The target was the carrier domain of the nonribosomal peptide synthetase tcpP from Claviceps purpurea. Its binding site spanned helices and loops and was engaged by a nanobody.

Target sequence: ATADTKLSALMNTMSEALTIPAQMIRPELSFTDVGGNSLLAIKMLSALRQKGLSLSMSSLFLLPTISEISNHIIEFD

Starting nanobody: EVQLVESGGGLVQPGGSLTLSCAASGSVSSINIMAWYRQAPGKKRELVAGIFRGGSTWYMDSVKGRFTISRDNAKNSVYLQMNSLRAEDTAVYYCAAIAFDPRDLAIRELYWGQGTLVTVSS

Computed backbone of the complex, before any changes:
């Protein structure tokens, strides 16, 4: 899949799962910038899995931006 | 549970300034996002500006450089400084907050204030 597809899926999932206005989610922000925490991370990873996307907990917290996090998303069937 | 009370609306001439205030009470530590929306007659409510708990801000294009959102943590208040006001800024302005449910931190709720009218008119 393209980088745009993974980035869009991540940002849409953040908007839906975390109740964040879509306009406020920008690729240069981090998961913690948008108010992410351990419980929300579990919710995010679950929502991504329902879309066939895999991402590690460490990627959400340790990578500096949503853009970089999206590069670590792995598609599965 | 979060309660929001806006103030500061009024009548102002074009080019003028107003400061809107929004005081939050209740479960204020659970608030992730505070935002200002506005609704002009005959138009849909639109997001004007927002601020995350960590301080990152967002503005709609038509207000960038004229409006500033800020937060006073000691007063649990969010402000919208509106400068260089134009007739098209006339609307009811609503404070909004997105907060965690205290019983299940994975659930978020959206809360609204009552609205405060801003009229920009000569």
């Amino acid at each position: 899949a393209t980088a745009d597809t993974k980035l869009s899926a991540l940002m849409n999932t953040m908007s839906e799962a975390l109740t964040i206005p879509a306009q406020m989610i920008r690729p240069e922000l981090s998961f913690t910038d948008v108010g992410g925490n351990s419980l929300l991370a579990i919710k995010m990873l679950s929502a991504l899995r329902q879309k066939g996307l895999s991402l590690s907990m460490s990627s959400l917290f340790l990578l500096p931006t949503i853009s970089e996090i999206s590069n670590h998303i792995i598609e599965f069937d | 549970e979060v309660q929001l009370v806006e103030s500061g609306g009024g009548l102002v001439q074009p080019g003028g300034s107003l400061t809107l205030s929004c005081a939050a009470s209740g479960s204020v530590s659970s608030i992730n996002i505070m935002a200002w929306y506005r609704q002009a007659p005959g138009k849909k409510r639109e997001l004007v500006a927002g601020i995350f708990r960590g301080g990152s801000t967002w503005y709609m294009d038509s207000v960038k450089g004229r409006f500033t959102i800020s937060r006073d943590n000691a007063k649990n208040s969010v402000y919208l400084q509106m400068n260089s006001l134009r007739a098209e800024d006339t609307a009811v302005y609503y404070c909004a907050a997105i907060a965690f449910d205290p019983r299940d931190l994975a659930i978020r709720e959206l809360y609204w204030g009552q609205g405060t009218l801003v009229t920009v008119s000569s």

The site comprised target Leu18, Gln23, Met24, Leu39, Leu40 and Lys43 in helices, and Thr19, Ile20, Pro21, Arg26, Leu29, Asp33, Val34, Gly35 and Asn37 in loops. Numbering is sequential along each chain rather than by an antibody scheme, and residues not marked as the target's belong to the nanobody. All structures and binding effects were computed; none was measured. Each mutant was compared with its parent, the best design at that point.

## Mutant 1: F52M/I98S

The predicted effect of F52M/I98S was a large reduction in binding. In the parent, Phe52 in CDR2 rested on target Ile20, Met24 and Val34, while Ile98 in CDR3 covered target Thr19 and Pro21. The mutant could not be placed reliably. Losing the aromatic ring, the branched aliphatic chain or both probably eroded this hydrophobic packing.

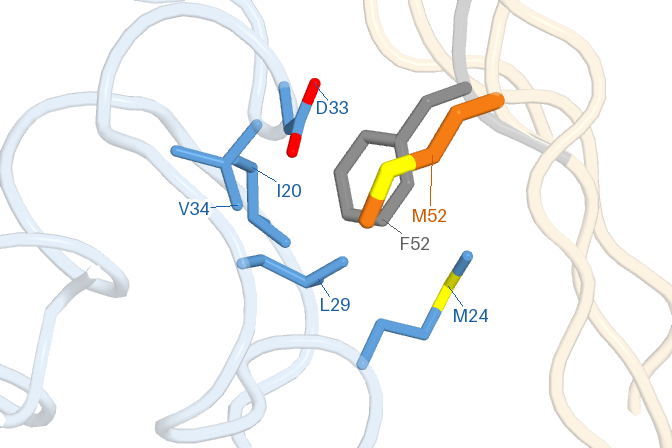
F52M beside target Ile20, Met24 and Val34, with the old side chain gray, the new one orange and target residues blue. The close-ups each come from a single predicted structure, whose polar contacts are dashed; the text follows the consensus of the predictions, so the two can differ.

## Mutant 2: I33F/A106W

Following I33F/A106W, predicted binding was far worse. Ile33 in CDR1 had lain against target Ile20 and Met24, and the backbone of Ala106 in CDR3 had hydrogen-bonded to target Lys43. No dependable binding geometry emerged, suggesting that at least one of the bulky rings did not fit.

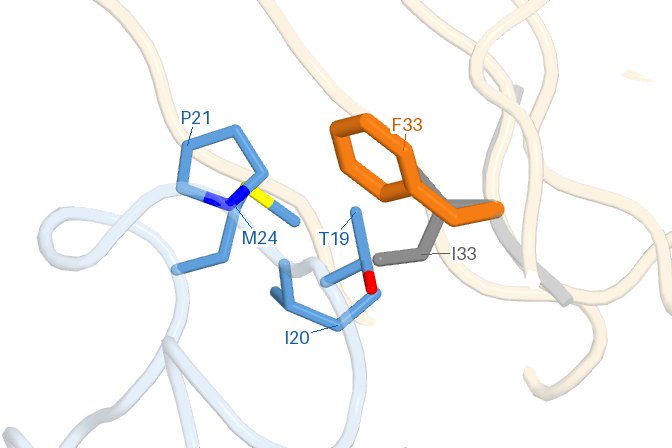
I33F with target Thr19, Ile20, Pro21 and Met24.

## Mutant 3: N32V/F52Y

When N32V/F52Y was tried, modelled binding dropped. Asn32 in CDR1 had hydrogen-bonded to the backbone of target Val34, which a valine side chain cannot do. Tyr52 bonded to the backbone of target Met24 and lay against target Leu29, Asp33 and Val34, leaving Ile20. The nanobody shifted: Ile33 traded target Ile20 for Val34, Trp58 traded target Gln23 for Arg26, and Tyr37 reached target Met24. The gains apparently did not offset the losses.

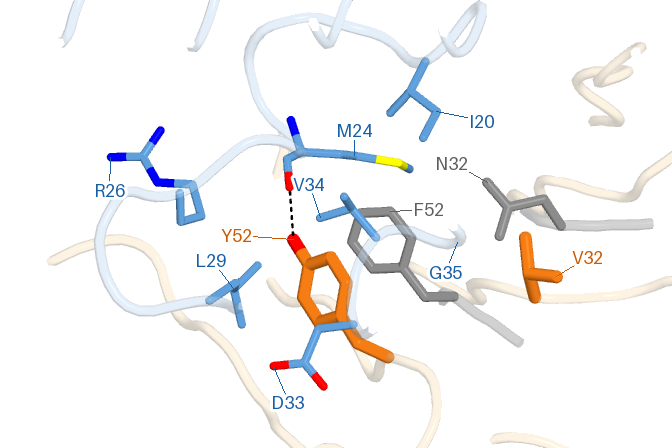
N32V/F52Y with target Ile20, Met24, Leu29, Asp33 and Val34.

## Mutant 4: W58L/L110Q

With W58L/L110Q, binding was expected to be far poorer. Trp58 in CDR2 had covered target Gln23 and Met24 and hydrogen-bonded to the former's backbone, whereas Leu110 in CDR3 had no persistent contact. The mutant's position was uncertain, and loss of the ring at 58 seemed the likelier cause.

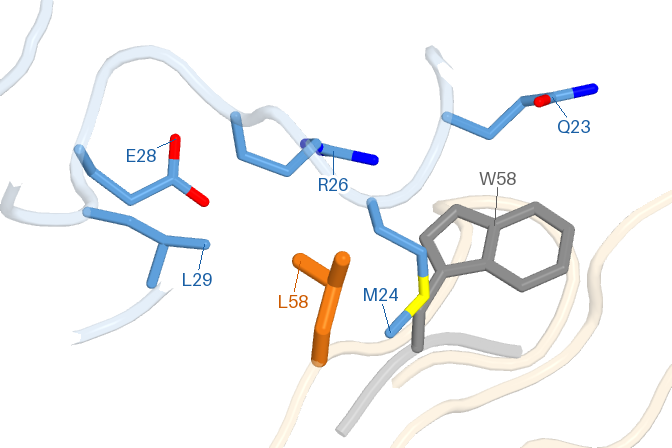
W58L with target Gln23, Met24 and Arg26.

## Mutant 5: G50E/A106Y

G50E/A106Y was expected to weaken the complex greatly. Gly50 in CDR2 had grazed target Met24, so glutamate may have forced bulk and charge against a nonpolar side chain. Tyrosine at 106 may also have disturbed the backbone bond to target Lys43. No reliable complex was obtained to distinguish these explanations.

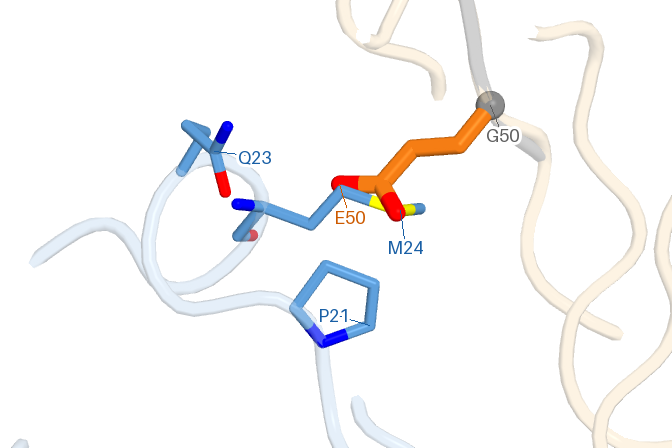
G50E laid onto the parent's pose, with target Pro21, Gln23 and Met24.

## Mutant 6: I33L/L105M

The computed effect of I33L/L105M was a reduction in binding. Leu33 kept target Met24 but contacted Pro21 instead of Ile20. Target Pro21 also gained framework Leu47 as a partner and lost Ile98. In CDR3, Met105 met target Leu39 as leucine had. The rearrangement suggested that side-chain shape at 33 mattered beyond hydrophobicity, although neither substitution was isolated.

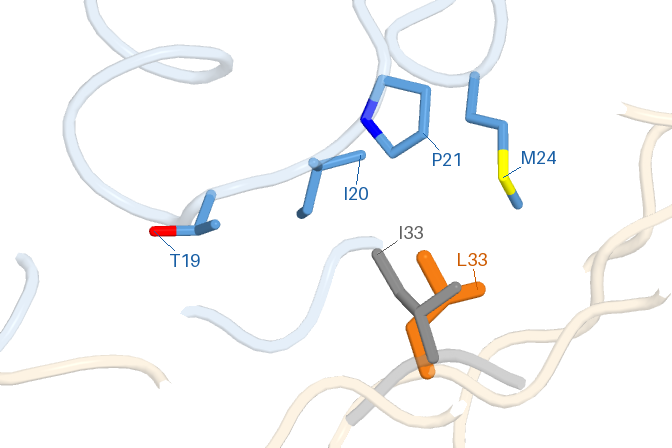
I33L with target Ile20, Pro21 and Met24.

## Mutant 7: W58Y/F100L

Following W58Y/F100L, the target was predicted to be bound better, and this mutant became the parent. Tyr58 still covered target Gln23 and Met24, without tryptophan's hydrogen bond. In CDR3, Leu100 only brushed target Leu40, on which phenylalanine had rested. A smaller aromatic ring evidently served at 58, but these diminished contacts did not explain the gain.

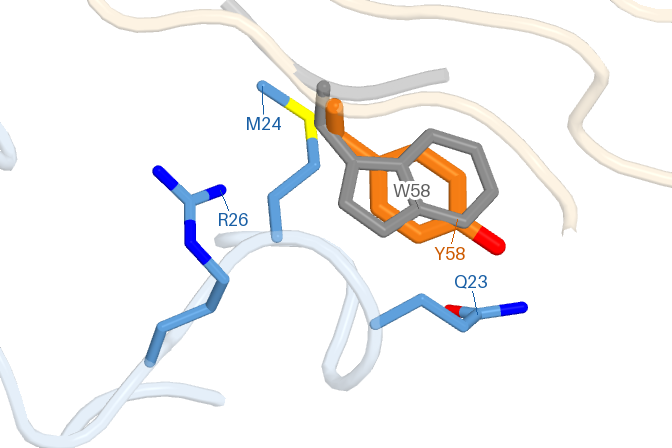
W58Y with target Gln23, Met24 and Arg26.

## Mutant 8: Y58W/I98R

When Y58W/I98R was tried, modelled binding fell sharply. Trp58 regained its bond to the backbone of target Gln23, and Arg98 contacted target Thr19 and Pro21 as isoleucine had. The contacts alone did not account for the fall. Since tryptophan had been tolerated earlier, the cost of partly burying a charge at 98 was the more plausible cause.

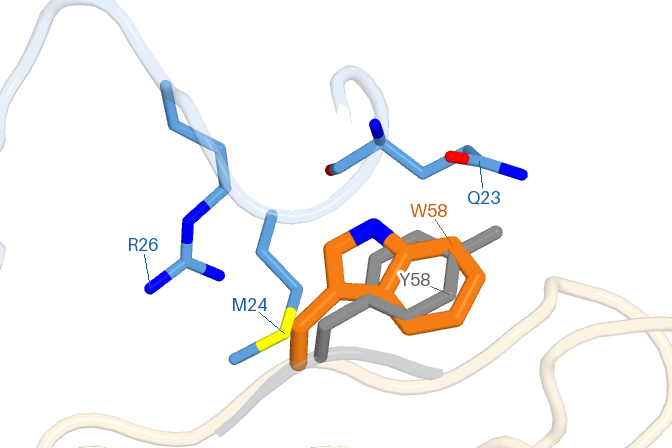
Y58W with target Gln23, Met24 and Arg26.

## Mutant 9: N32F/R108A

With N32F/R108A, binding was predicted to be much poorer. Phe32 exchanged the bond to target Val34 for nonpolar contact with target Ile20 and Leu40. Arg108 in CDR3 had lain along target Leu18 and Thr19 and bonded to the Leu18 backbone; alanine retained only Thr19. Phe52 gained target Leu29 and Leu100 settled on target Leu40, but extra packing seemed a poor replacement for the hydrogen bonds.

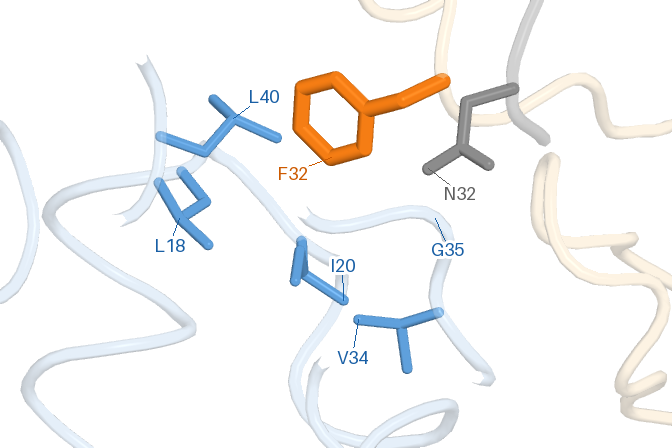
N32F with target Ile20, Val34 and Leu40.

## Mutant 10: G54S/I107R

G54S/I107R was expected to strengthen the complex, and both substitutions were carried forward. Gly54 in CDR2 had made no lasting contact, whereas Ser54 sat against target Asp33 and hydrogen-bonded to its backbone. Neither residue at 107 in CDR3 engaged the target consistently. The small polar serine was therefore the likelier contributor, though it was not tested alone.

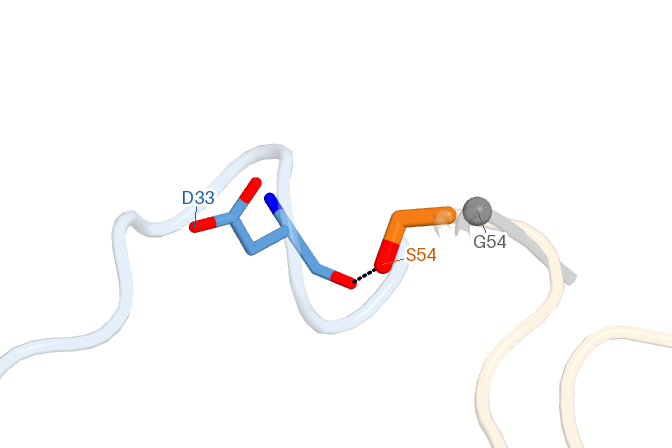
G54S with target Asp33.

## Mutant 11: L100D/L110T

The predicted effect of L100D/L110T was an improvement, making this mutant the parent. By this stage neither leucine held a stable target contact. Asp100 made none either, and Thr110 only skimmed target Thr19. The contacts left the gain unexplained; polar residues may simply have suited these CDR3 positions at the edge of the interface.

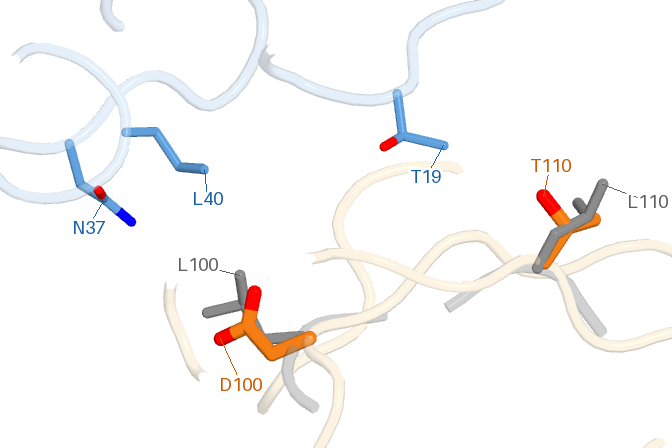
L100D/L110T with target Thr19, Asn37 and Leu40.

## Mutant 12: F52Y/R108H

Following F52Y/R108H, computed binding was far worse. In the parent, Arg108 now lay against target Thr19 and Leu40 and bonded to the backbone of target Gly35. His108 kept that packing and added target Leu18 but lacked the bond, perhaps for want of reach. Ala106 also lost a contact it had acquired with target Leu39. Tyr52 retained phenylalanine's partners, adding target Leu29 and a bond to the target Met24 backbone, yet as in mutant 3 this did not rescue the pair.

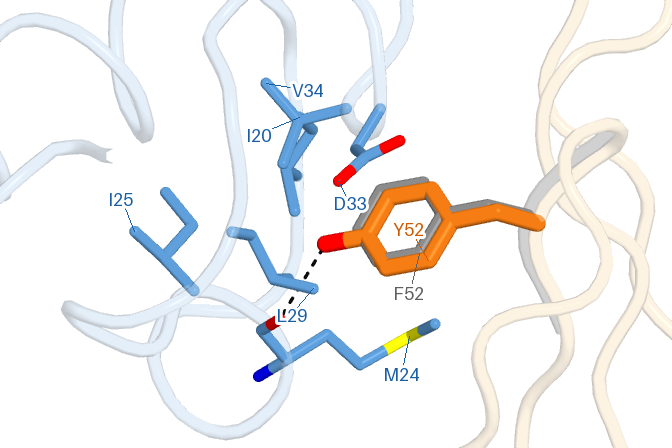
F52Y with target Ile20, Met24, Leu29 and Val34.

## Mutant 13: N32F/S56Q

With N32F/S56Q, binding was expected to be far weaker. Phe32 contacted target Ile20, Val34 and Gly35 but forfeited the backbone bond. In CDR2, Gln56 leaned on target Leu29, which serine had scarcely reached. The result again suggested that nonpolar contact could not replace asparagine's bond, although a cost from Gln56 was not excluded.

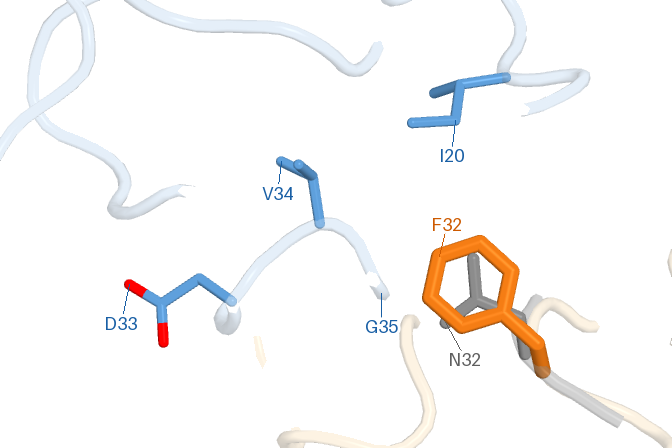
N32F with target Ile20, Val34 and Gly35.

## Mutant 14: A106G/R107Y

A106G/R107Y was expected to leave binding about unchanged, and the parent was retained. Gly106 lost contact with target Leu39 but preserved the bond to target Lys43, which needed only its main chain. Tyr107, like arginine, made only glancing contact with that lysine. Neither original side chain appeared essential.

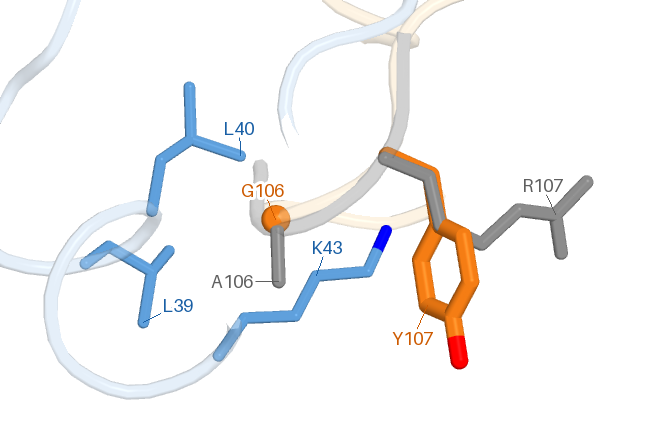
A106G/R107Y with target Leu39, Leu40 and Lys43.

## Mutant 15: N32R/G50M

The modelled effect of N32R/G50M was a large reduction in binding, with no credible bound arrangement. Arginine may have been too long to reproduce the bond from Asn32 to target Val34. Methionine, like glutamate earlier, added bulk where Gly50 had approached target Met24, so crowding could explain both results regardless of charge.

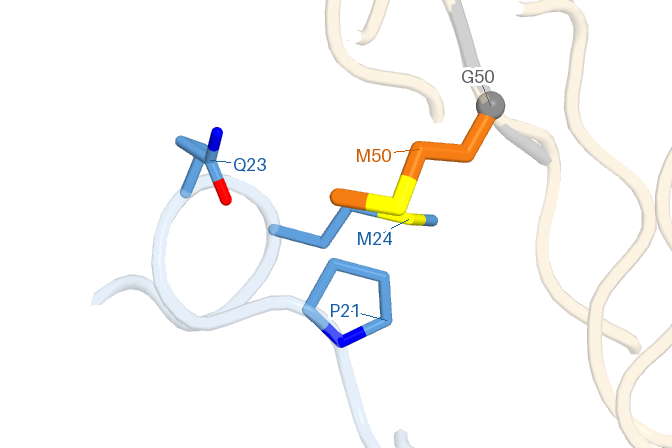
G50M laid onto the parent's pose, with target Pro21, Gln23 and Met24.

## Mutant 16: R108G/T110Q

When R108G/T110Q was tried, predicted binding dropped steeply. Gly108 lost the bond to target Gly35 and the packing against target Leu40, and hardly reached target Thr19. Gln110 gave up only a marginal contact with that threonine. Removal of the long, hydrogen-bonding arginine probably dominated.

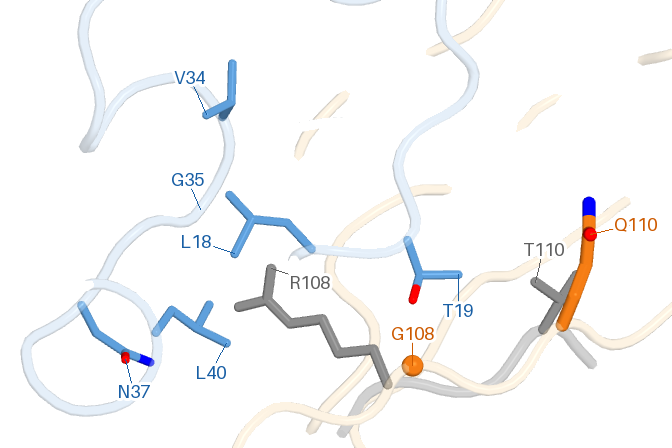
R108G/T110Q with target Thr19, Gly35 and Leu40.

## Mutant 17: Y58L/R107I

With Y58L/R107I, binding was predicted to be far poorer. Tyr58 had covered target Gln23 and Met24, while Arg107 had only brushed target Lys43. As in mutant 4, which also carried Leu58, the nanobody could not be positioned with confidence. Ile107 had been tolerated in earlier parents, which pointed to the missing aromatic face at 58.

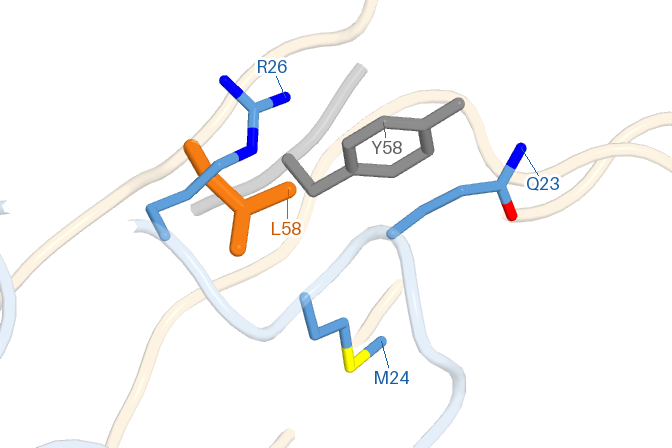
Y58L with target Gln23, Met24 and Arg26.

## Final design and target preferences

The best design was mutant 11, which carried G54S/W58Y/F100D/I107R/L110T relative to the start. It was predicted to bind far better than the starting nanobody, and its interface was modelled with confidence.

Final nanobody: EVQLVESGGGLVQPGGSLTLSCAASGSVSSINIMAWYRQAPGKKRELVAGIFRSGSTYYMDSVKGRFTISRDNAKNSVYLQMNSLRAEDTAVYYCAAIADDPRDLARRETYWGQGTLVTVSS

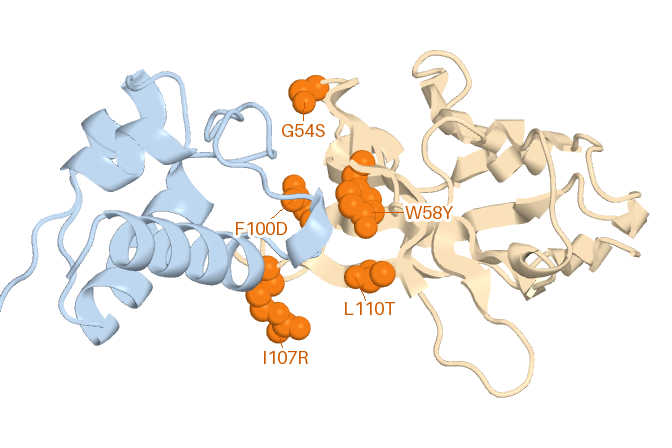
The final complex, with the target pale blue, the nanobody pale orange and side chains that differ from the start as orange spheres.

The predictions favored a closely fitted hydrophobic cover over target Ile20, Pro21, Met24 and Val34, supplied by Ile33, Leu47, Phe52 and Ile98. They also favored an aromatic ring at 58, tyrosine in the best design, over target Gln23 and Met24. Around this core, the preferred side chains hydrogen-bonded to the target's loop backbone: Asn32 to Val34, Ser54 to Asp33 and Arg108 to Gly35. The main chains of Thr57 and Ala106 secured target Arg26 and Lys43. Polar residues suited positions 100 and 110, and 107 accepted varied chemistry.

Because substitutions came in pairs, individual preferences remained inferences. On that basis, the predictions favored keeping positions 50 and 106 small and avoiding nonpolar or long residues at 32, a reshaped side chain at 33, methionine or tyrosine at 52, leucine at 58, polar or charged residues at 98, and shorter replacements for Arg108.